A binder for this site on dihydrofolate reductase from Fusobacteriaceae had a mixed chemical problem to solve. Nonpolar side chains lay among lysines, arginines and asparagines, spread over helices and loops, and covering such a surface means taking water away from oily and polar groups alike. All the effects described here were computed by evaluating the interfaces of predicted structures, and none was measured.

Target sequence: MISLIVAFDENRVIGKNNKLPWNIPEDMEKFKKATMGNIIIMGRNTFEGIGRPLPGRINIVITKDESFHYKGVEVFHSVEEALEEALKLGKEVFFIGGESIYRQVADLVDKFYISYIHGKYDGDSYFPEISLSNFQIIKEEIYDDFIYKEYEKNTLAL

Starting minibinder, 94 residues long: MEKREKEFIVKDKNGNPFVVPFIYSLEEYARLVNEFVKTDDREELVDFIYGLIWWDVVLPRAYELSQKLDDSAIRELKRQIDELAEEMLDEILQ

A model of the two together, with the target as the first chain:
């Protein structure tokens, strides 16, 4: 299963200087629960914003920098290479950002985990416009600071 | 589940005390260690706990911390997190 997990605000901001511009612990807990025990795939800039490999997950970084290495991180040079190896492991695969990675994988995703963050933050990185017309909402949770939704591909597609 | 409280205290860019609170369950951390760490190596066990604290304390506030703390304060925060991870492992192994 190929999944995408993202949080973005009312202007579709996902980050500033490779970091989340908000502090919403409930959203971070949703992320942890969804990804723990599974595979996360991210771009180099997202990894540097996090600052270390996330525990309890297989950490994959995509970068064109052939000299990049980090203990506890598997490195690939394209989405295609990373995904090919990740799918062999028999675990759910989560693309976790950033903007360039999301744009490249949008058509490959089977499930979206989306947090709609209330408000408008100053940011330099955005979630691309992606059609969800072939997906249905299978979970919705309303919090003070965000609305959380899970989307799966329609099983009625012929 | 019983909660514990920790305050990480560093200096902000103006030299004033800056407090980073952390409320956690040792039982939850012990459960995650037991589920996901397959080694008796102390260094790997401590690193796993350090990573969980980093997730719970630093990542949710990363932008705020980057604005208020210089590199020296961030290094001191990391040292205090490492110290707590060592203490938590000692308690988990009891």
């Amino acid at each position: 299963m190929i999944s995408l997990i993202v949080a973005f605000d009312e202007n579709r901001v996902i980050g500033k200087n490779n970091k989340l511009p908000w502090n919403i612990p409930e959203d971070m807990e949703k992320f942890k629960k969804a990804t723990m025990g599974n595979i996360i795939i991210m771009g180099r800039n997202t990894f540097e914003g996090i600052g270390r490999p996330l525990p309890g997950r297989i950490n994959i970084v995509i970068t064109k920098d052939e000299s990049f290495h980090y203990k506890g991180v598997e490195v690939f040079h394209s989405v295609e290479e990373a995904l090919e190896e990740a799918l062999k492991l028999g675990k759910e695969v989560f693309f976790i950002g950033g903007e360039s990675i999301y744009r490249q994988v949008a058509d490959l995703v089977d499930k979206f985990y989306i947090s709609y963050i209330h408000g408008k933050y100053d940011g330099d990185s955005y979630f691309p416009e992606i059609s969800l017309s072939n997906f249905q909402i299978i979970k919705e949770e309303i919090y003070d600071d965000f609305i959380y939704k899970e989307y799966e591909k329609n099983t009625l597609a012929l | 589940m019983e909660k514990r409280e920790k305050e990480f205290i560093v200096k902000d860019k103006n030299g004033n005390p800056f407090v980073v609170p952390f409320i956690y369950s040792l039982e939850e951390y012990a459960r995650l260690v037991n589920e996901f760490v397959k080694t008796d190596d102390r260094e790997e066990l401590v690193d796993f706990i350090y990573g969980l604290i980093w997730w719970d304390v630093v990542l949710p506030r990363a932008y705020e911390l980057s604005q208020k703390l210089d590199d020296s304060a961030i290094r001191e925060l990391k040292r205090q997190i490492d110290e707590l991870a060592e203490e938590m492992l000692d308690e988990i192994l009891q």

Each step was made on the running best and compared with it, beginning with this starting design.

## Step 1: F36N

Phe36, on the binder's first helix, lay against target Met36, Gly37 and Gly56. With F36N, predicted affinity fell, and the substitution was dropped. The variant could not be placed reliably on the target. A small amide may have given up nonpolar contact that this particular design relied on.

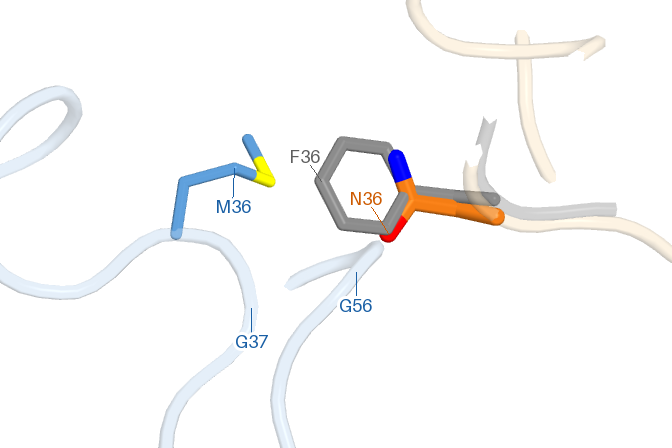
F36N is shown beside target Met36, Gly37 and Gly56, with the old side chain gray, the new one orange and the target's residues blue. Each close-up shows one of several predicted models, with close polar atoms joined by dashes; the text follows the consensus of the predictions, so the two can differ.

## Step 2: L32K and F36L

F36L put leucine in place of the same ring, while L32K changed binder Leu32, which only grazed target Lys32. The modelled interface deteriorated sharply. No dependable binding geometry emerged. Repulsion between the two lysines was a plausible cause, although its effect could not be separated from that of losing the ring.

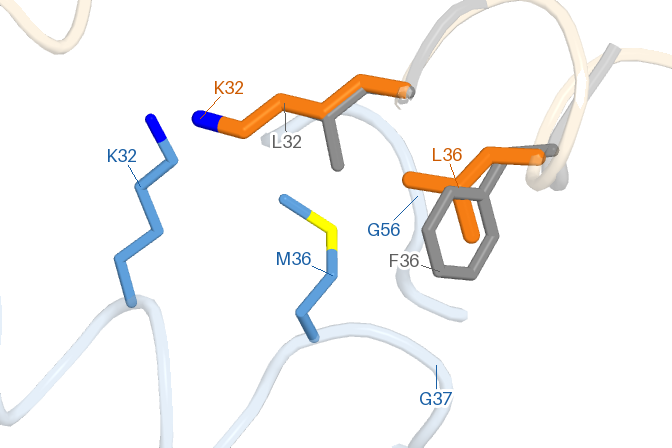
F36L and L32K are overlaid on the earlier design's pose, near target Lys32, Met36, Gly37 and Gly56.

## Step 3: F48L and D56E

On the binder's second helix, Phe48 rested on target Pro55, and Asp56 formed a salt bridge with target Lys32 while lying close to target Glu29. Together, F48L and D56E were predicted to be very harmful. The binder's position became uncertain. Both substitutions look conservative, but leucine lacks a flat face to lay against proline and glutamate carries its charge farther out, so either might have spoiled the fit.

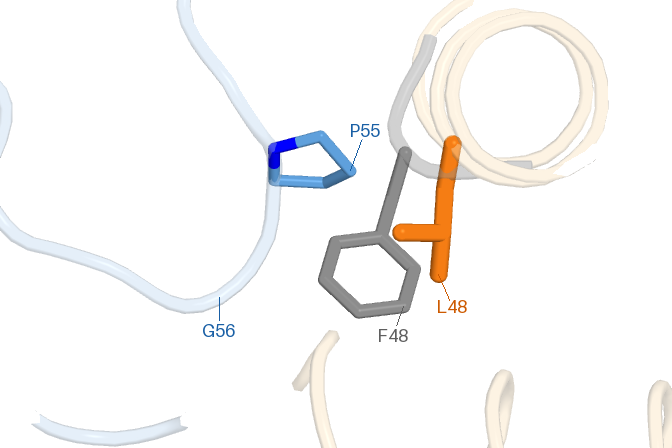
F48L is shown with target Pro55 and Gly56.

## Step 4: E5L and R61N

Binder Glu5, on the first strand, had no lasting contact with the target, whereas Arg61, on the second helix, leaned on target Asn23. Predicted affinity rose greatly with E5L and R61N, and this variant became the running best.

Asn61 now made a hydrogen bond to target Asn23, and Leu5 still had no steady partner. Binder Tyr50 lost its packing with target Arg52, as did binder Tyr63 with target Pro21. A short amide that can both donate and accept hydrogen bonds suits a neighboring asparagine, which may explain the gain, but an indirect contribution from E5L could not be excluded.

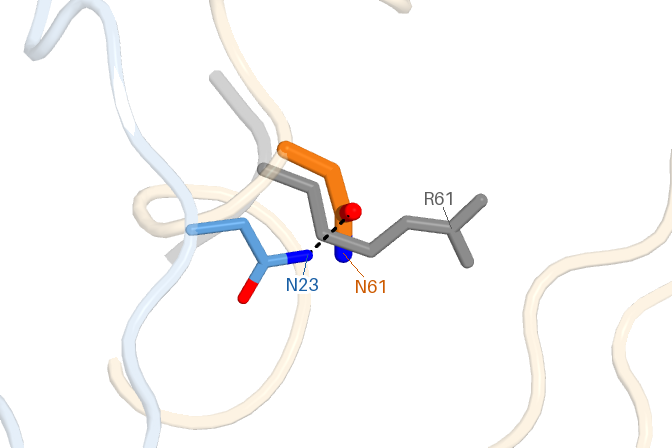
R61N appears next to target Asn23.

## Step 5: D47E and W54Y

Binder Asp47 formed a salt bridge with target Arg52. Binder Trp54 lay against that arginine and hydrogen-bonded to the backbone of target Ile50. After D47E and W54Y, the modelled interface deteriorated. Glu47 and Tyr54 reproduced the same interactions, so the contacts alone did not explain the loss.

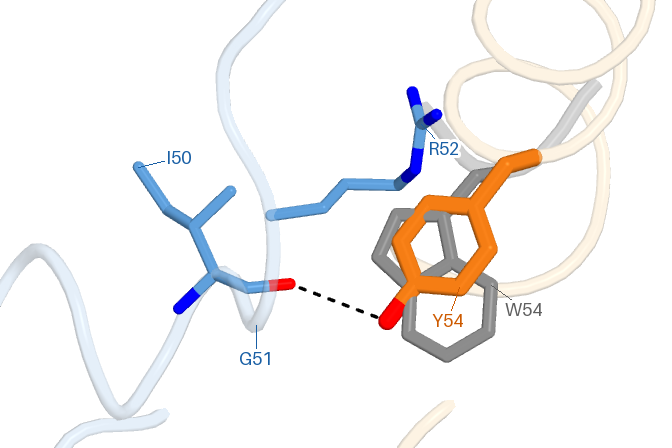
W54Y is drawn with target Ile50, Gly51 and Arg52.

## Step 6: L59W

L59W enlarged binder Leu59, which sat against target Ile50. Predicted affinity fell steeply. Trp59 reached target Met28 as well as Ile50, and binder Tyr50 regained target Arg52, but binder Trp55 lost a hydrogen bond to the backbone of target Met28. The indole was probably too bulky for this spot and shifted its neighbors, at a cost that the added contacts did not repay.

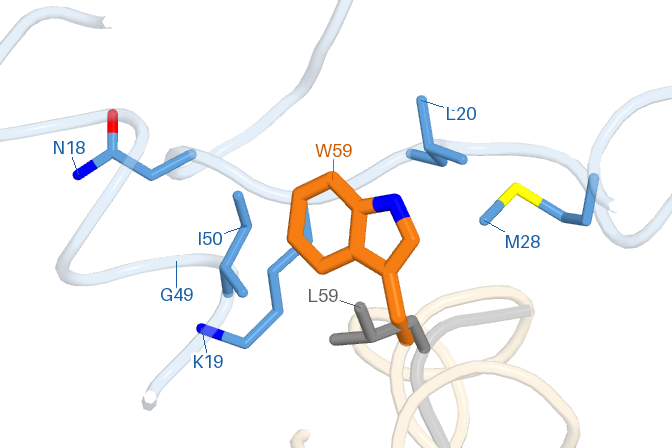
L59W is shown among target residues including Leu20, Met28 and Ile50.

## Step 7: W55K

Besides its hydrogen bond to the target backbone, binder Trp55 nestled among target Met28, Phe31, Lys32 and Leu54. W55K was predicted to be severely harmful. The model could not settle on a bound arrangement. A likely difficulty was the placement of a positive charge near target Lys32 and Arg57, with nothing to compensate for the lost ring.

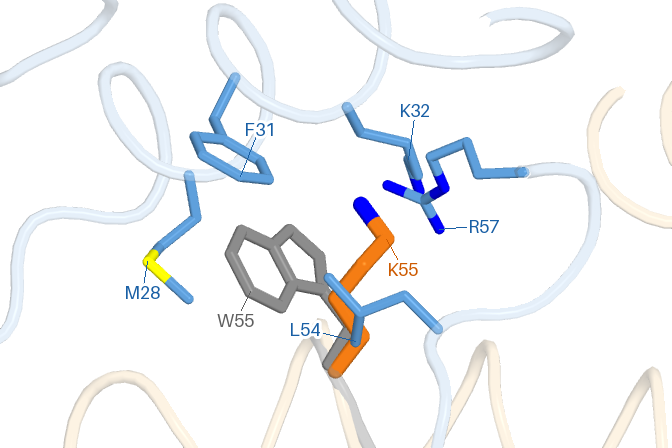
W55K is overlaid on the earlier design's pose, with target Met28, Phe31, Lys32, Leu54 and Arg57.

## Step 8: F48H and S66T

F48H altered the binder ring that covered target Pro55, and S66T added a methyl group to binder Ser66, which just brushed target Lys19. The result was a large fall in predicted affinity, with no trustworthy placement of the binder. As in step 3, the loss accompanied removal of Phe48. This suggested that the proline preferred a nonpolar aromatic partner, though neither step changed position 48 alone.

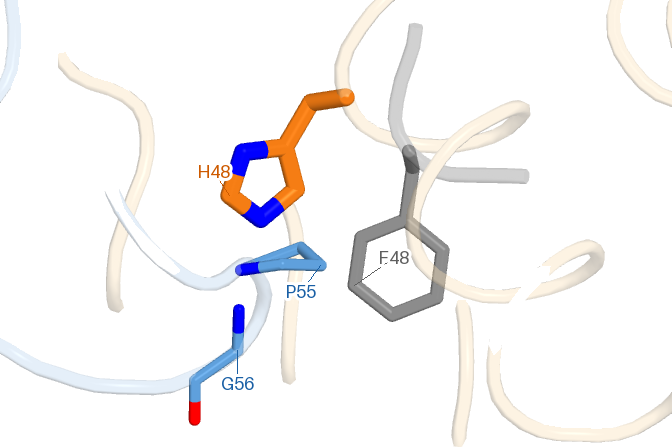
F48H appears beside target Pro55 and Gly56.

## Step 9: A62E and S66D

Binder Ala62 packed against target Lys19, with binder Ser66 at the fringe of the same lysine. When A62E and S66D made both positions acidic, the modelled interface deteriorated badly. Glu62 kept the packing and added a salt bridge to Lys19, while Asp66 hardly reached it. These contacts did not account for the result. Perhaps an exposed ion pair was worth too little to offset two carboxylates placed a helical turn apart.

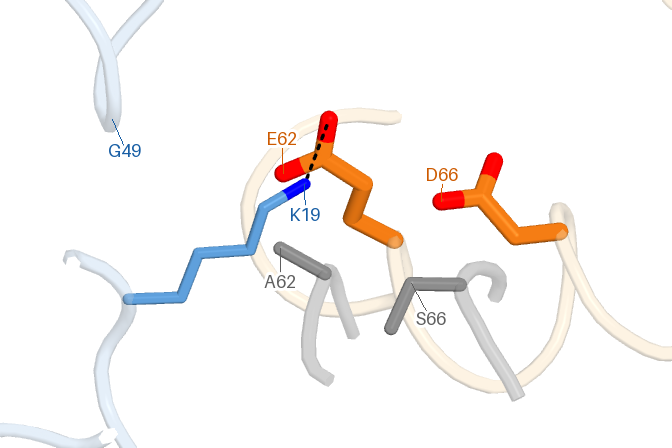
A62E and S66D are shown with target Lys19 and Gly49.

## Step 10: S66W

S66W put the largest side chain in place of binder Ser66, whose contact with target Lys19 was marginal. The substitution was predicted to be harmless but brought no clear gain, so the step 4 design remained the running best. Trp66 did lie against the lysine. This position apparently had room for bulk but offered little reward for it.

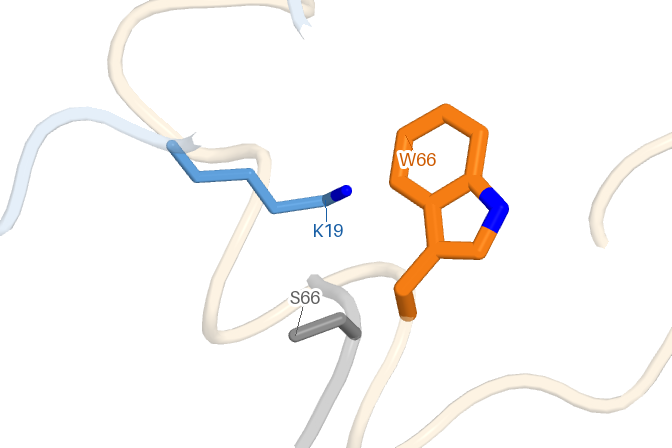
S66W is drawn next to target Lys19.

## Step 11: W55I and Y63W

W55I replaced the binder tryptophan lodged among target Met28, Phe31, Lys32 and Leu54, and Y63W enlarged binder Tyr63, which touched target Lys16. Predicted affinity fell. Ile55 kept the same packing partners but lacked the hydrogen bond to the backbone of target Met28, while Trp63 met both target Lys16 and Pro21. Position 55 may have needed a polar interaction in addition to packing, although Trp63 could also have been responsible.

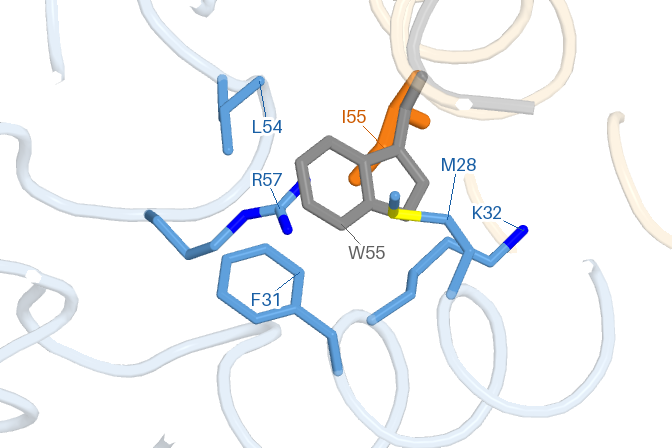
W55I is shown amid target Met28, Phe31, Lys32, Leu54 and Arg57.

## Step 12: L59V

L59V shortened binder Leu59, the neighbor of target Ile50, by one carbon. The modelled interface improved markedly, giving a new running best. Val59 touched both target Met28 and Ile50, and binder Trp55 also gained contact with Ile50.

Because it was made alone, this substitution could be credited with the gain. Tryptophan had reached the same target residues in step 6, so size was probably the difference: a compact side chain may have let the helix seat more closely.

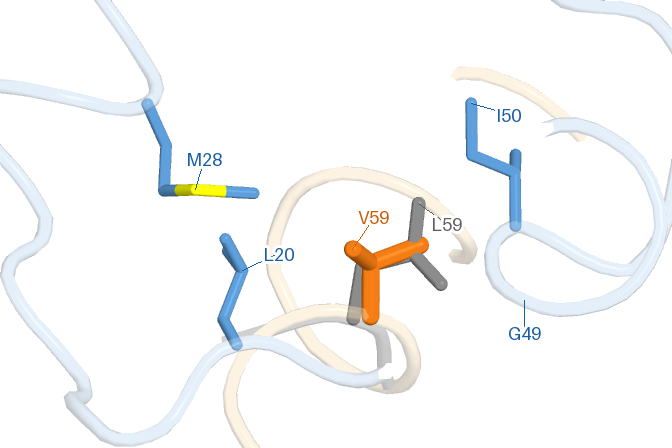
L59V appears with target Leu20, Met28, Gly49 and Ile50.

## Step 13: V59G and Y63L

V59G removed the binder side chain that met target Met28 and Ile50. Y63L replaced binder Tyr63, which by then only skimmed target Asn17 and Lys19. The pair was predicted to be highly harmful.

Leu63 lay against target Lys19, but Gly59 held no consistent contact, and binder Trp54 and Trp55 lost their hydrogen bonds to the target backbone. Glycine was the likelier cause, since it leaves a gap and tends to loosen a helix.

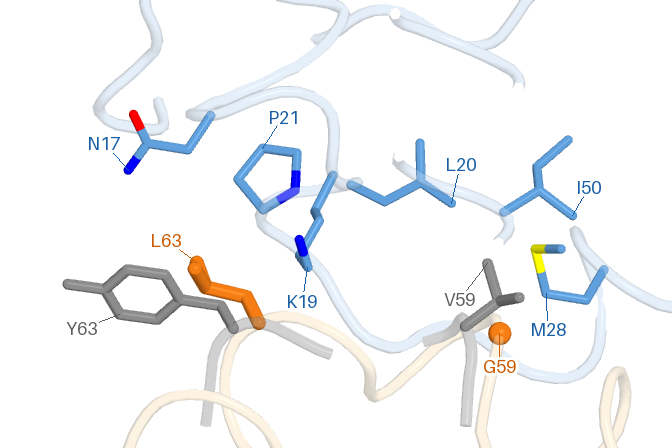
V59G and Y63L are shown with target residues including Asn17, Lys19, Met28 and Ile50.

## Step 14: D56R

D56R reversed the charge of binder Asp56, which paired with target Lys32 but also sat near the like charge of target Glu29. Predicted affinity fell a long way. The complex was too uncertain for new contacts to be read. Exchanging attraction to Lys32 for repulsion presumably outweighed any benefit from Glu29.

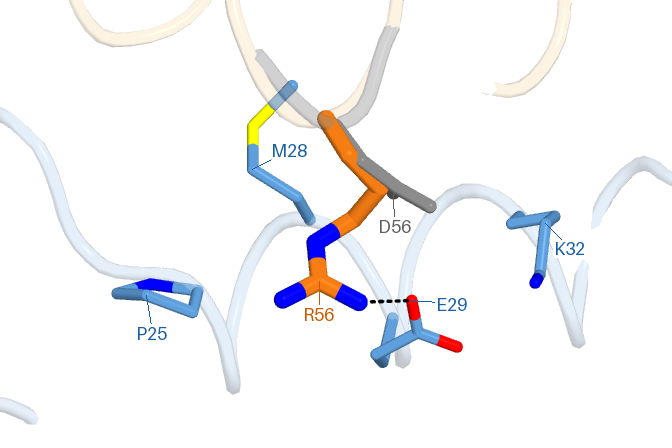
D56R is drawn with target Pro25, Met28, Glu29 and Lys32.

## Step 15: F36M

In the running best, binder Phe36 covered target Met36 and Gly37. F36M left predicted affinity essentially unchanged and was not carried forward. The new methionine kept those contacts and also reached target Gly56, which suggested that a flexible nonpolar chain could stand in for the ring.

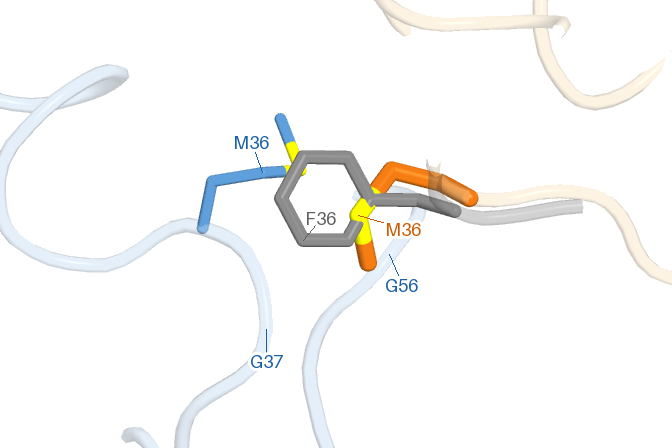
F36M appears beside target Met36, Gly37 and Gly56.

## Step 16: G51R

Binder Gly51, on the second helix, made only glancing contact with target Arg52 and Pro55. With G51R, the modelled interface deteriorated severely, and no reliable docking arrangement remained. Arginine probably crowded a close approach between the chains while bringing positive charge toward Arg52. A residue that makes little contact may still matter for the space it leaves.

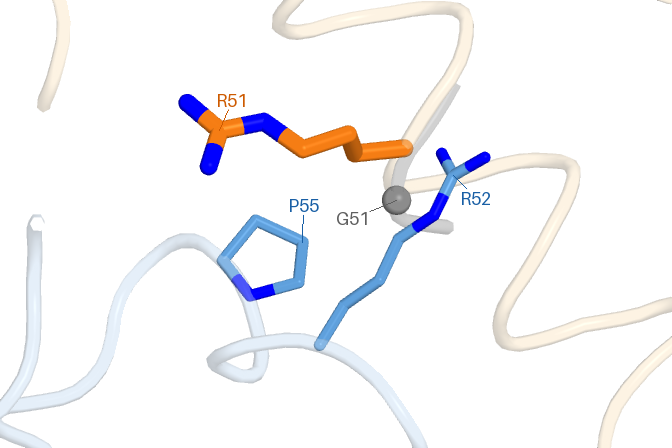
G51R is shown with target Arg52 and Pro55.

## Step 17: F36N

F36N was now made on the step 12 design, where binder Phe36 rested on target Met36 and Gly37. This time it was predicted to be harmless, though it was not adopted. Asn36 retained contact only with target Met36. Since the same substitution had lowered predicted affinity in step 1, the intervening changes may have made the binder less dependent on this patch.

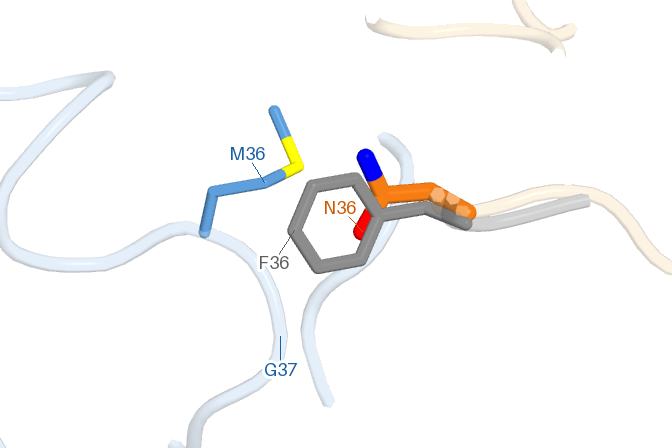
F36N is drawn beside target Met36 and Gly37.

## Step 18: W55E and Y63L

Binder Trp55 hydrogen-bonded to the backbone of target Met28 and lay against target Met28, Phe31, Ile50 and Leu54. Binder Tyr63 scarcely reached target Asn17 and Lys19. With W55E and Y63L, predicted affinity rose, and both substitutions were kept.

Glu55 formed a salt bridge with target Arg57 and packed against target Lys32 and Leu54, while Leu63 settled on target Lys16 and Pro21. Binder Phe36, Tyr50 and Ser66 gained packing with target Gly56, Arg52 and Lys19, respectively, and binder Pro60 lost its contact with target Asn23.

Pairing with Arg57 may have repaid the loss of the indole, an idea consistent with the poor result for lysine in step 7. Leucine's nonpolar chain also suits a proline ring, however, so the credit could not be divided.

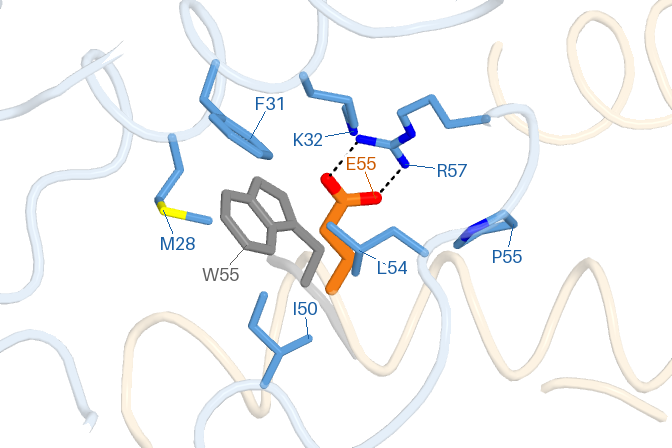
W55E is shown among target residues including Phe31, Lys32, Leu54 and Arg57.

## What the predictions favored

The best design overall carried E5L, W55E, L59V, R61N and Y63L. Its interface was modelled with confidence, and its predicted affinity was far above that of the start.

Final sequence: MEKRLKEFIVKDKNGNPFVVPFIYSLEEYARLVNEFVKTDDREELVDFIYGLIWEDVVVPNALELSQKLDDSAIRELKRQIDELAEEMLDEILQ

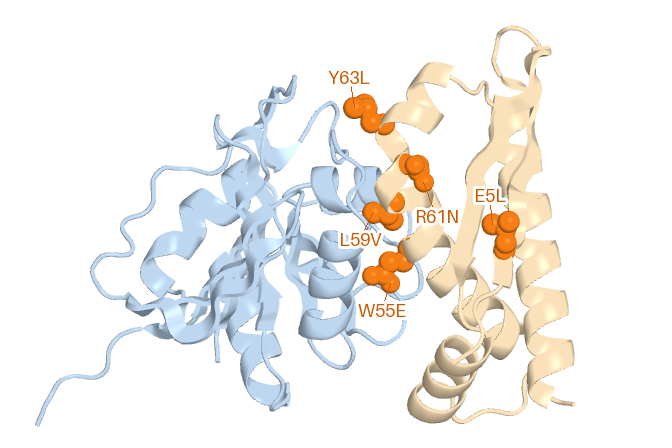
The whole final complex is shown with the target pale blue, the binder pale orange and the side chains that differ from the start as orange spheres.

The binder's second helix carried most of the interface. Along it, the predictions favored acidic side chains facing particular basic ones: binder Asp47 with target Arg52, binder Asp56 with target Lys32, and binder Glu55 with target Arg57. Glu55 was tested only together with Leu63, which covered target Lys16 and Pro21.

Between these charges, the favored binder had an aromatic Phe48 on target Pro55, a compact nonpolar Val59 against target Met28 and Ile50, and a minimal Gly51. Hydrogen bonds ran from binder Trp54 to the backbone of target Ile50 and from binder Asn61 to target Asn23. The evidence for positions 47, 48, 54, 61 and 63 came only from paired substitutions. Binder position 66 tolerated tryptophan, and position 36 accepted methionine or asparagine once the modelled interface had improved elsewhere.

The predictions argued against positive charge at binder positions 51, 55 and 56, and against great bulk, or probably glycine, at position 59. They also disfavored the pair of acids at positions 62 and 66, despite the salt bridge to target Lys19, so negative charge appeared useful only where it was suitably placed.